# Fitting a minibinder to the strands and loops of a YdhG-like domain

The surface covered here belongs to a YdhG-like domain-containing protein from Micrococcales. It is made mostly of strands and loops, with helices contributing at the margins. The binder is a 94-residue miniprotein.

Target sequence: MPALVLDGRPLLAVVVAKAHIGLYPFSPAALDTVRDDLAGFSSSKGTLRFSAQRPVPDDVLDRLVRARVAEIRSR

Starting binder sequence: MEEIEGFKVDIEKDKEKGEINVWVELEDGLFVELTKTPDGIIVMYAGGEEEFPHQPIEEAVVIFLFKKKGFSKSLAKKVAKAMQILLKKYEELQ

Here is the predicted structure of the unmutated complex.
Amino acid sequence: MPALVLDGRPLLAVVVAKAHIGLYPFSPAALDTVRDDLAGFSSSKGTLRFSAQRPVPDDVLDRLVRARVAEIRSR
Amino acid sequence: MEEIEGFKVDIEKDKEKGEINVWVELEDGLFVELTKTPDGIIVMYAGGEEEFPHQPIEEAVVIFLFKKKGFSKSLAKKVAKAMQILLKKYEELQ
């Protein structure tokens, strides 16, 4: 599975599925930091689901990615 | 989280949808997930998923992980076993 990598660790993967697009930050904990802002989106423990018609808001995506970056850089 | 077959595992019921969600952690941040619905089973890994109507859990999980995601057959079977044990334990506590 192709993923964006930071400092040798997986940062983020995007998977296009039949009914949705899956965003996988390799961190349930990072996803949890934004889960309260994801009302109306389907998510699992490790995946946020969205569509081209209803994309993840830019500010939520930014916070999610920053949370995962912080995990990678703290170790 | 419980540990079954050497994996950290968890289970949750979605009462609104009538679905049971099972997670098996392979390593930090990486889960195999299963949703049991009235119509069948959805198996998920790393953002990808596949639906298996009317298949036993072991077959669905092994097909998905071994045939489609490149897991060894042994690992796929261990994950499937962990999910079955957790589901059985959950159902016995109801």
């Amino acid at each position: 599975m192709p993923a964006l990598v930071l400092d040798g660790r997986p940062l983020l993967a995007v998977v296009v599925a039949k009914a949705h697009i899956g965003l996988y930050p390799f961190s349930p904990a990072a996803l949890d930091t934004v889960r309260d802002d994801l009302a109306g989106f389907s998510s699992s423990k490790g995946t946020l689901r969205f569509s081209a018609q209803r994309p993840v808001p830019d500010d939520v995506l930014d916070r999610l990615v920053r949370a995962r970056v912080a995990e990678i850089r703290s170790r | 989280m419980e540990e079954i077959e050497g994996f950290k595992v968890d289970i949750e019921k979605d009462k609104e949808k009538g679905e049971i969600n099972v997670w098996v952690e392979l390593e930090d941040g990486l889960f195999v997930e299963l949703t049991k619905t009235p119509d069948g089973i959805i198996v998920m890994y790393a953002g990808g998923e596949e639906e298996f109507p009317h298949q036993p859990i072991e077959e669905a999980v092994v097909i998905f992980l071994f045939k489609k995601k490149g897991f060894s057959k042994s690992l796929a079977k261990k994950v499937a076993k962990a999910m079955q044990i957790l589901l059985k334990k959950y159902e016995e506590l109801q």

Every structure described is computed, and every gain or loss in binding is an estimate rather than a measurement. Each variant carries one or more swaps in the binder and is compared with the reference, the best design up to that point. The first reference is the starting binder, which has no reliably modelled position on the target.

## Phenylalanine in place of Glu33

With phenylalanine in place of Glu33, the binder's predicted hold on the target tightens. A defined complex emerges, with the new ring, on the binder's fourth strand, lying against target Pro28, Lys45 and Gly46. Covering this patch probably helps the binder settle. The variant becomes the reference.

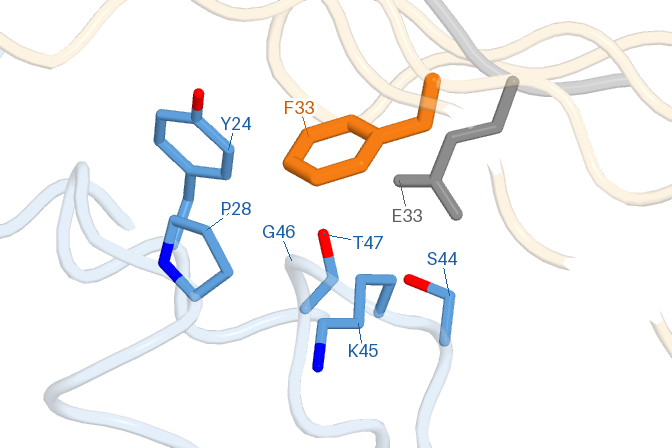
Phenylalanine in place of Glu33 near target Pro28, Lys45 and Gly46, with the old side chain gray, the new one orange and target residues blue. Here and below, any dashes link polar atoms that lie close in one sampled model; only those that persist from model to model count as bonds in the text.

## Aspartate in place of Glu49

With aspartate in place of Glu49, the binder is predicted to underperform the reference. The glutamate, on the sixth strand, forms a salt bridge with target Arg49, whereas the variant cannot be placed reliably. The shorter acid may fall short of the arginine in this arrangement. Glu49 stays.

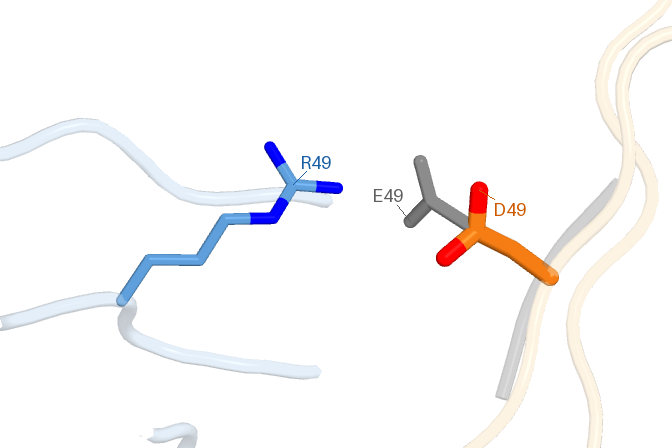
Aspartate in place of Glu49, laid onto the reference pose beside target Arg49.

## Arginine in place of Glu49

I'd call arginine in place of Glu49 a predicted loser for binding, and the placement is again uncertain. Reversing the charge would turn attraction to target Arg49 into repulsion, although the aspartate variant shows that keeping the charge is not enough. The swap is dropped.

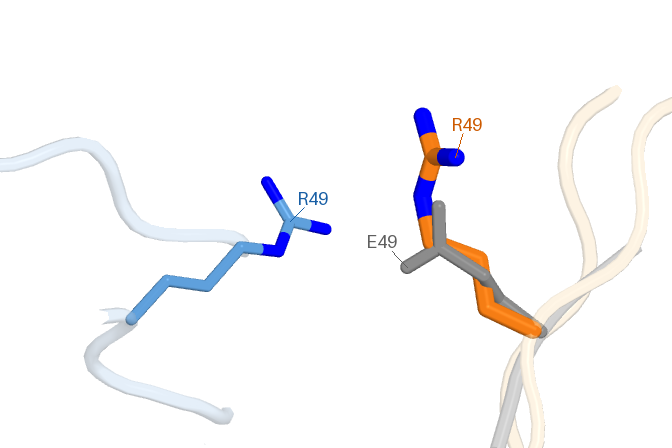
Arginine in place of Glu49, laid onto the reference pose beside target Arg49.

## Phenylalanine in place of Leu30

Phenylalanine in place of Leu30 tightens the modelled hold. The leucine, on the fourth strand, only grazes target Tyr24 and Phe26. The ring rests against target Pro10 and Phe26, and neighbouring binder Phe31 gains a backbone hydrogen bond to target Tyr24. Closer seating of the strand may explain the gain, and the swap is kept.

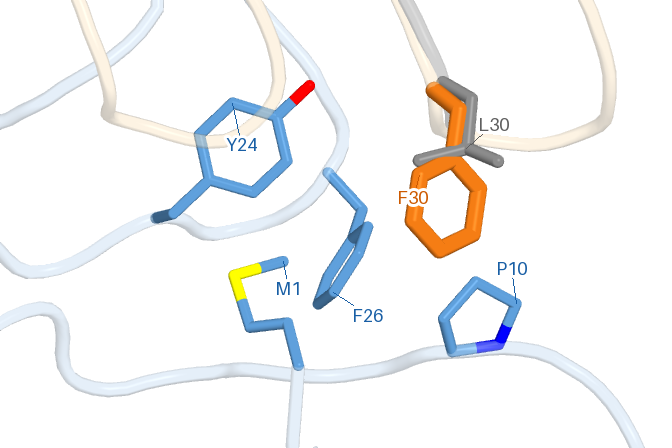
Phenylalanine in place of Leu30, with target Pro10, Tyr24 and Phe26.

## Tyrosine in place of Trp23

With tyrosine in place of Trp23, the binder is predicted to fall far behind the reference. The tryptophan, on the third strand, covers target Pro28 and Lys45, while the variant has no dependable placement. This version of the interface may need the broader ring, so Trp23 stays.

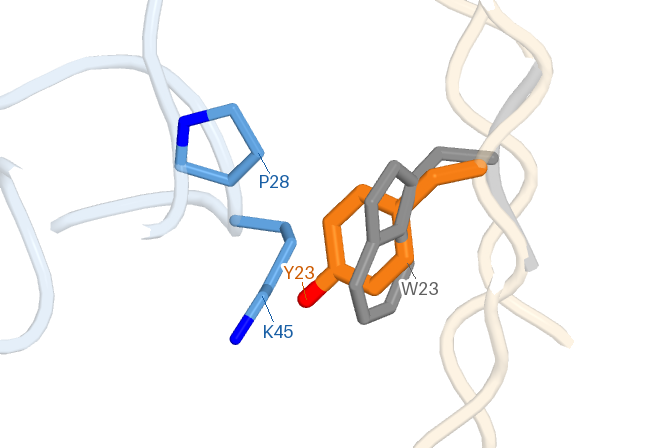
Tyrosine in place of Trp23, laid onto the reference pose near target Pro28 and Lys45.

## Arginine in place of Ala46

I'd call arginine in place of Ala46 a heavy loser for predicted binding. The alanine sits in a loop against target Met1, and the variant loses any well-defined position. A long, charged side chain may be hard to accommodate in this arrangement. The reference stands.

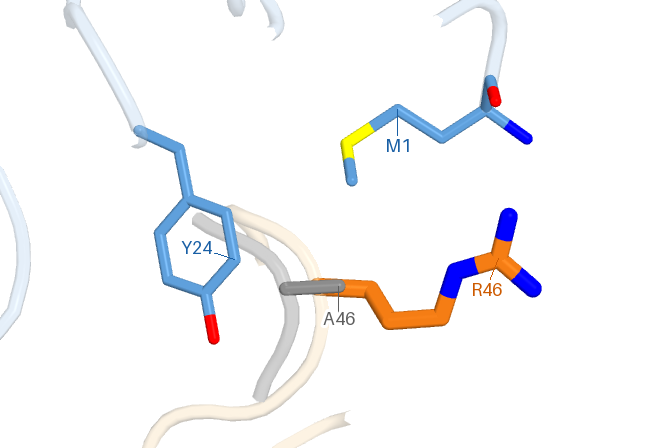
Arginine in place of Ala46, laid onto the reference pose near target Met1 and Tyr24.

## Tyrosine in place of Trp23, aspartate in place of Gly29, histidine in place of Gly48

With these three swaps, the predicted hold loosens. Tyr23 covers target Pro28 and Lys45 as the tryptophan did, and His48 meets target Met1 and Val15, where glycine had no lasting contact. Asp29, in a loop, forms salt bridges with target Arg9 and Arg68, but binder Asp28 loses those same partners. The backbone hydrogen bonds from binder positions 29 and 31 to target Tyr24 also disappear, which may be the real cost. None of the swaps is kept.

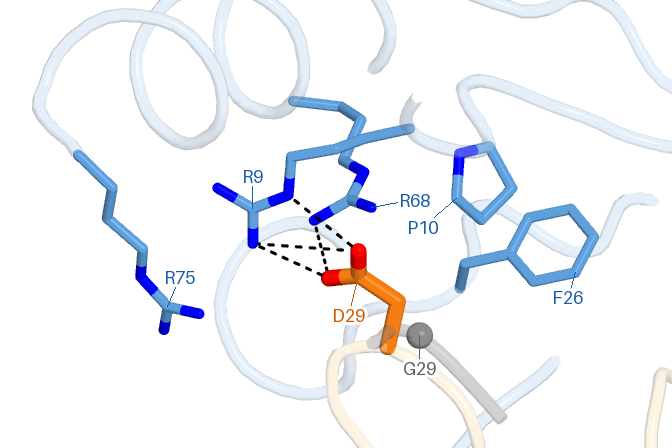
Aspartate in place of Gly29, with target Arg9, Pro10 and Arg68.

## Aspartate in place of Asn21, leucine in place of Phe30, alanine in place of Met83

Assessed together, these swaps leave the binder far below the reference in predicted binding, with no trustworthy placement. In the reference, Asn21 lies against target Lys45, Phe30 meets target Pro10 and Phe26, and helical Met83 makes no steady contact. Undoing the earlier gain at position 30 probably contributes, but the effects cannot be separated. All three are dropped.

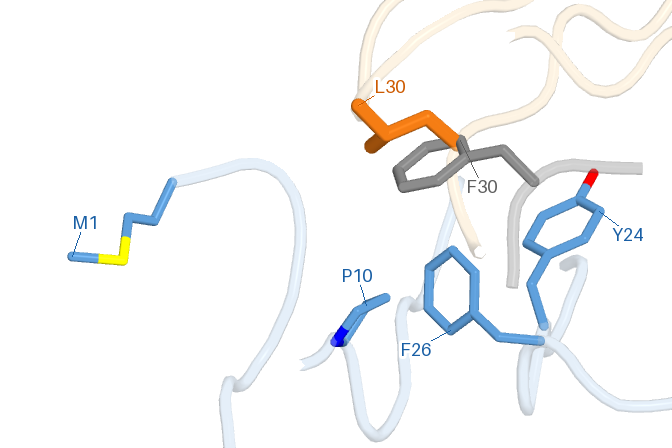
Leucine in place of Phe30, with target Pro10, Tyr24 and Phe26.

## Histidine in place of Gly48

I'd call histidine in place of Gly48, on its own, a large predicted loss. The glycine, on the sixth strand, has no lasting target contact, yet replacing it leaves the complex undefined. Contacts do not explain this, though the strand may need glycine's small size or backbone freedom. Gly48 stays.

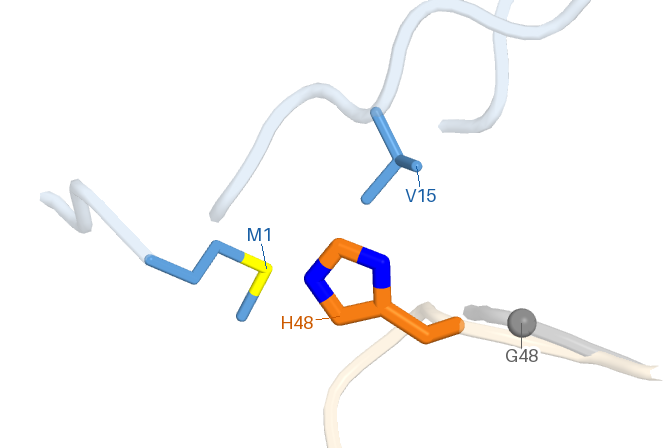
Histidine in place of Gly48, near target Met1 and Val15.

## Tyrosine in place of Phe31, aspartate in place of Phe33, aspartate in place of Glu49

With these three swaps, the computed hold tightens, and the binder shifts on the target. Tyr31 retains the backbone hydrogen bond to target Tyr24 and the contact with Pro28. It also lies against target Tyr24, Phe26 and Gly46 and hydrogen-bonds to the backbone of Phe26, Ser27 and Gly46. Asp33 replaces ring packing with hydrogen bonds to target Ser44 and the Gly46 backbone. Asp49 trades the salt bridge with target Arg49 for a hydrogen bond to His20.

Binder Asp10 takes over from Glu12 in pairing with target Lys45, and Glu12 is no longer close to the like-charged target Asp32. Polar groups seem well suited to the exposed backbone of these target loops, although no single swap can be credited. All three enter the reference, including the aspartate that fared worse alone.

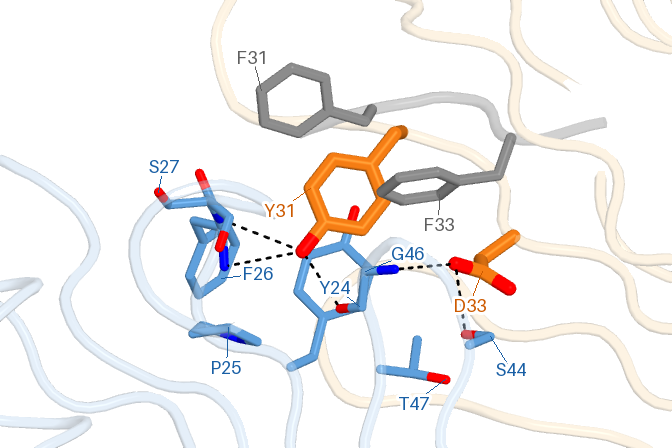
Tyrosine in place of Phe31 and aspartate in place of Phe33, with target Tyr24, Phe26, Ser27, Ser44 and Gly46.

## Arginine in place of Tyr45

With arginine in place of Tyr45, the binder is expected to underperform the reference badly, and its position becomes uncertain. The tyrosine, on the fifth strand, only brushes target Tyr24. So light a contact hardly explains the loss, and the ring may instead support the binder's own fold. Tyr45 stays.

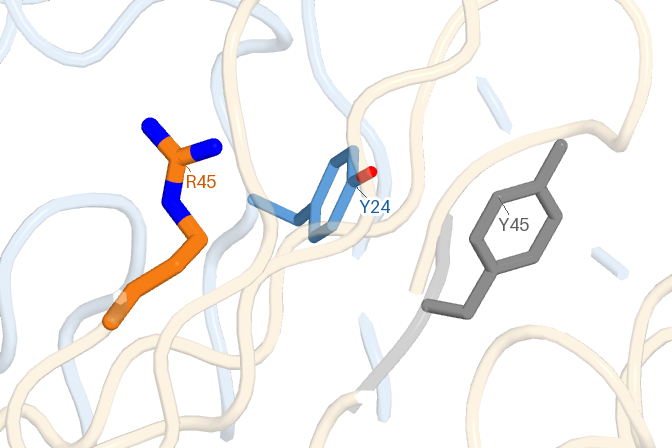
Arginine in place of Tyr45, laid onto the reference pose near target Tyr24.

## Tyrosine in place of Trp23, aspartate in place of Gly29, arginine in place of Ala46

I'd call this combination a predicted winner. Tyr23 preserves the packing on target Pro28 and Lys45. Asp29 forms salt bridges with target Arg9 and Arg68, where glycine merely skimmed Tyr24 and Phe26. Arg46 gives up alanine's backbone hydrogen bond to target Tyr24 but lies against that ring as well as Phe26, as arginine's flat tip and long stem allow. Binder Glu51 loses a salt bridge to target Arg49, while binder Thr35 gains a hydrogen bond to it.

Tyr23 and Arg46 each did poorly alone, so the shifted pose or their companion swaps probably change what fits. All three are carried forward.

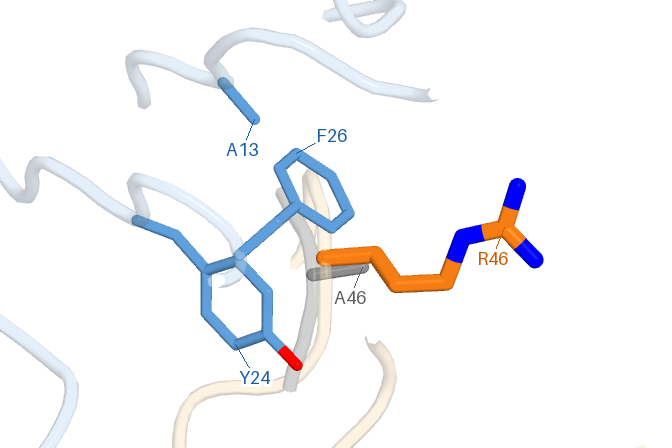
Arginine in place of Ala46, with target Ala13, Tyr24 and Phe26.

## Alanine in place of Met44

Alanine in place of Met44 loosens the predicted hold. From the fifth strand, methionine spreads across target Gly22, Tyr24, Thr47 and Arg49, whereas alanine reaches only Tyr24. The long, flexible side chain appears to fill space that a methyl group leaves open. Met44 stays.

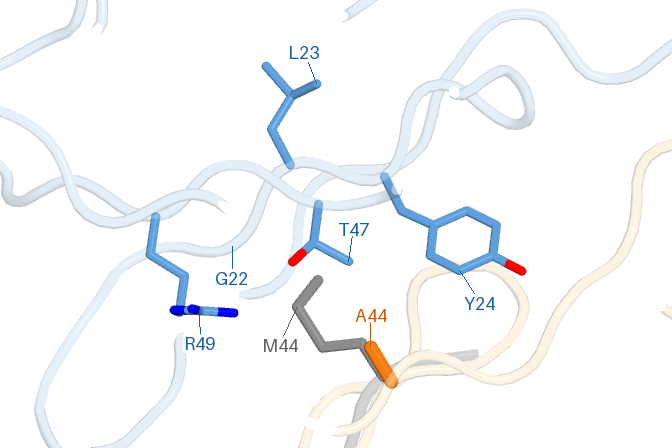
Alanine in place of Met44, with target Gly22, Tyr24, Thr47 and Arg49.

## Tyrosine in place of Asn21, isoleucine in place of Phe30, glutamate in place of Arg46

Assessed as a set, these swaps are predicted to do far worse than the reference, and no reliable complex emerges. They remove Asn21, which touches target Ser44 and hydrogen-bonds to the Lys45 backbone, along with Phe30 and Arg46, which both lie against target Phe26. Any of these losses could matter, and the set is dropped.

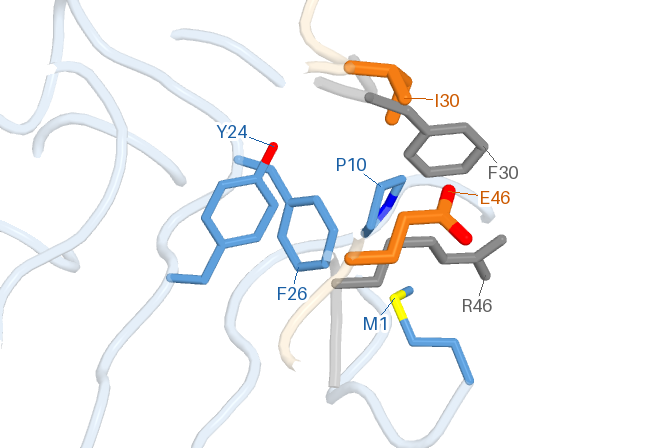
Glutamate in place of Arg46 and isoleucine in place of Phe30, near target Tyr24 and Phe26.

## Histidine in place of Gly48

Made on the current reference, histidine in place of Gly48 is what I'd call a heavy predicted loser. The glycine grazes target Val15, and histidine adds only a faint touch on Pro2. Meanwhile binder Tyr31 loses its backbone hydrogen bond and packing with target Tyr24, and binder Asn21 loses its bond to the target Lys45 backbone. The added bulk seems to unseat contacts elsewhere, so Gly48 stays.

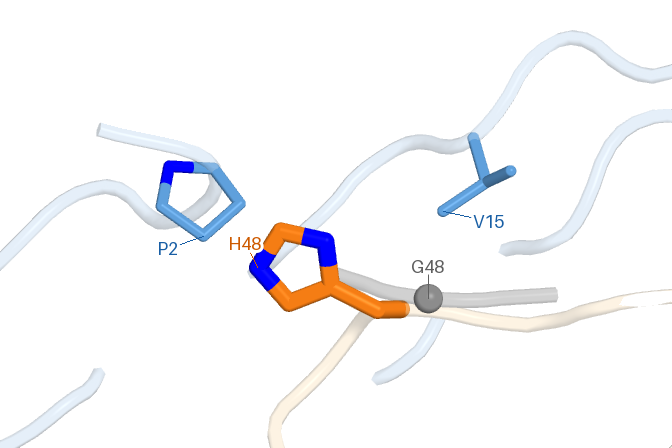
Histidine in place of Gly48, with target Pro2 and Val15.

## Valine in place of Ile42, glutamate in place of Tyr45, tyrosine in place of Glu51

With these three swaps, the modelled hold loosens sharply. Ile42 rests on target His20 and Arg49, whereas valine scarcely reaches Arg49. Glu51 hydrogen-bonds to target His20 and the Ala19 backbone, whereas tyrosine finds no steady partner. Position 45 only brushes target Tyr24 either way. Weaker contact around target His20 is a plausible cause, though Tyr45 was also costly to replace alone. The reference stands.

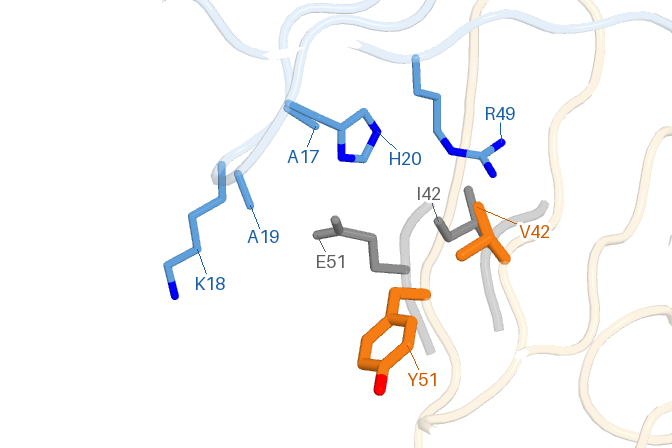
Tyrosine in place of Glu51 and valine in place of Ile42, with target Ala19, His20 and Arg49.

## Alanine in place of Phe30, leucine in place of Asp49

With this pair, the binder is predicted to outperform the reference. Ala30 still touches target Phe26, so a ring seems dispensable in this setting. Leu49 gives up aspartate's hydrogen bond to target His20 and lies against Val15 and Arg49, plausibly suiting the valine and the arginine's nonpolar stem. Binder Glu12 regains its salt bridge with target Lys45, and binder Arg46 exchanges packing on target Tyr24 for a backbone hydrogen bond. Both swaps are kept, with their separate contributions unknown.

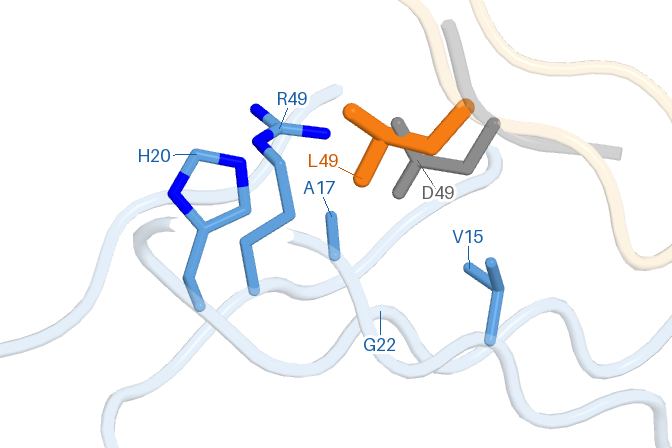
Leucine in place of Asp49, with target Val15, His20 and Arg49.

## Tryptophan in place of Tyr23, glutamate in place of Asp29, isoleucine in place of Leu49

I'd call these three conservative swaps a large loss for predicted binding. Trp23 still covers target Pro28 and Lys45. Glu29 keeps the salt bridges to target Arg9 and Arg68 but no longer packs against Arg68. Ile49 leaves target Arg49 for Val16 and Ala17 while retaining Val15, and binder Glu12 loses its pairing with target Lys45. Small changes of shape may add up to a poorer fit, and none is kept.

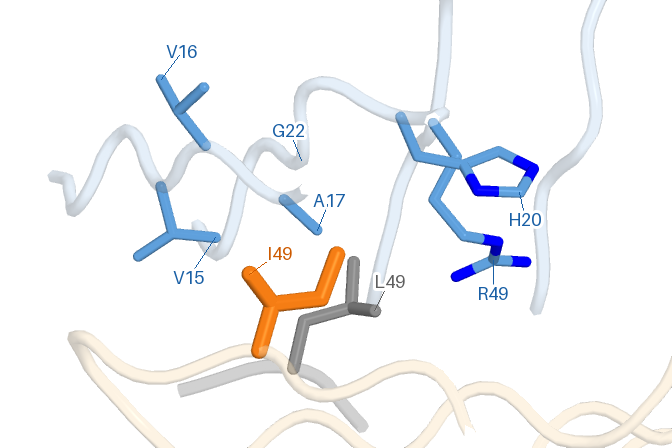
Isoleucine in place of Leu49, with target Val15, Val16, Ala17 and Arg49.

## The resulting binder

The best design overall is the variant that introduces Ala30 and Leu49. It also differs from the start by Tyr23, Asp29, Tyr31, Asp33 and Arg46. Its predicted binding is far better than that of the starting binder, and its interface is modelled with confidence.

Final binder sequence: MEEIEGFKVDIEKDKEKGEINVYVELEDDAYVDLTKTPDGIIVMYRGGLEEFPHQPIEEAVVIFLFKKKGFSKSLAKKVAKAMQILLKKYEELQ

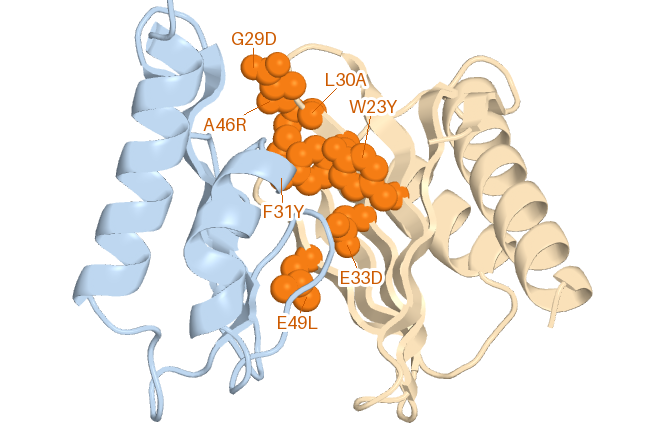
The final complex, with the target pale blue, the binder pale orange and side chains that differ from the start as orange spheres.

## What this target wants from a binder

The predictions favor an interface centred on target Tyr24, Phe26 and Pro28. Binder Tyr31 combines ring packing with hydrogen bonds to the target backbone, and binder Arg46 also bonds to Tyr24 through the backbone. Binder Tyr23 supplies an aromatic cover for target Pro28 and Lys45. Nonpolar side chains with enough reach, binder Met44, Ile42 and Leu49, lie against target Arg49 and its surroundings. Only the methionine is tested alone in that role.

Around this centre, the models favor matched polar groups. Binder Asp29 faces target Arg9 and Arg68, and binder Asp10 and Glu12 face target Lys45. Binder Asn21 and Asp33 hydrogen-bond to the target loop running from Ser44 to Gly46, and binder Glu51 to target His20.

The predictions argue against histidine at binder Gly48, charged replacements for Tyr45 and trimming Met44. Preferences at binder positions 23, 30, 33, 46 and 49 change with the surrounding design, so those residues are best judged in combination and reassessed whenever the pose moves.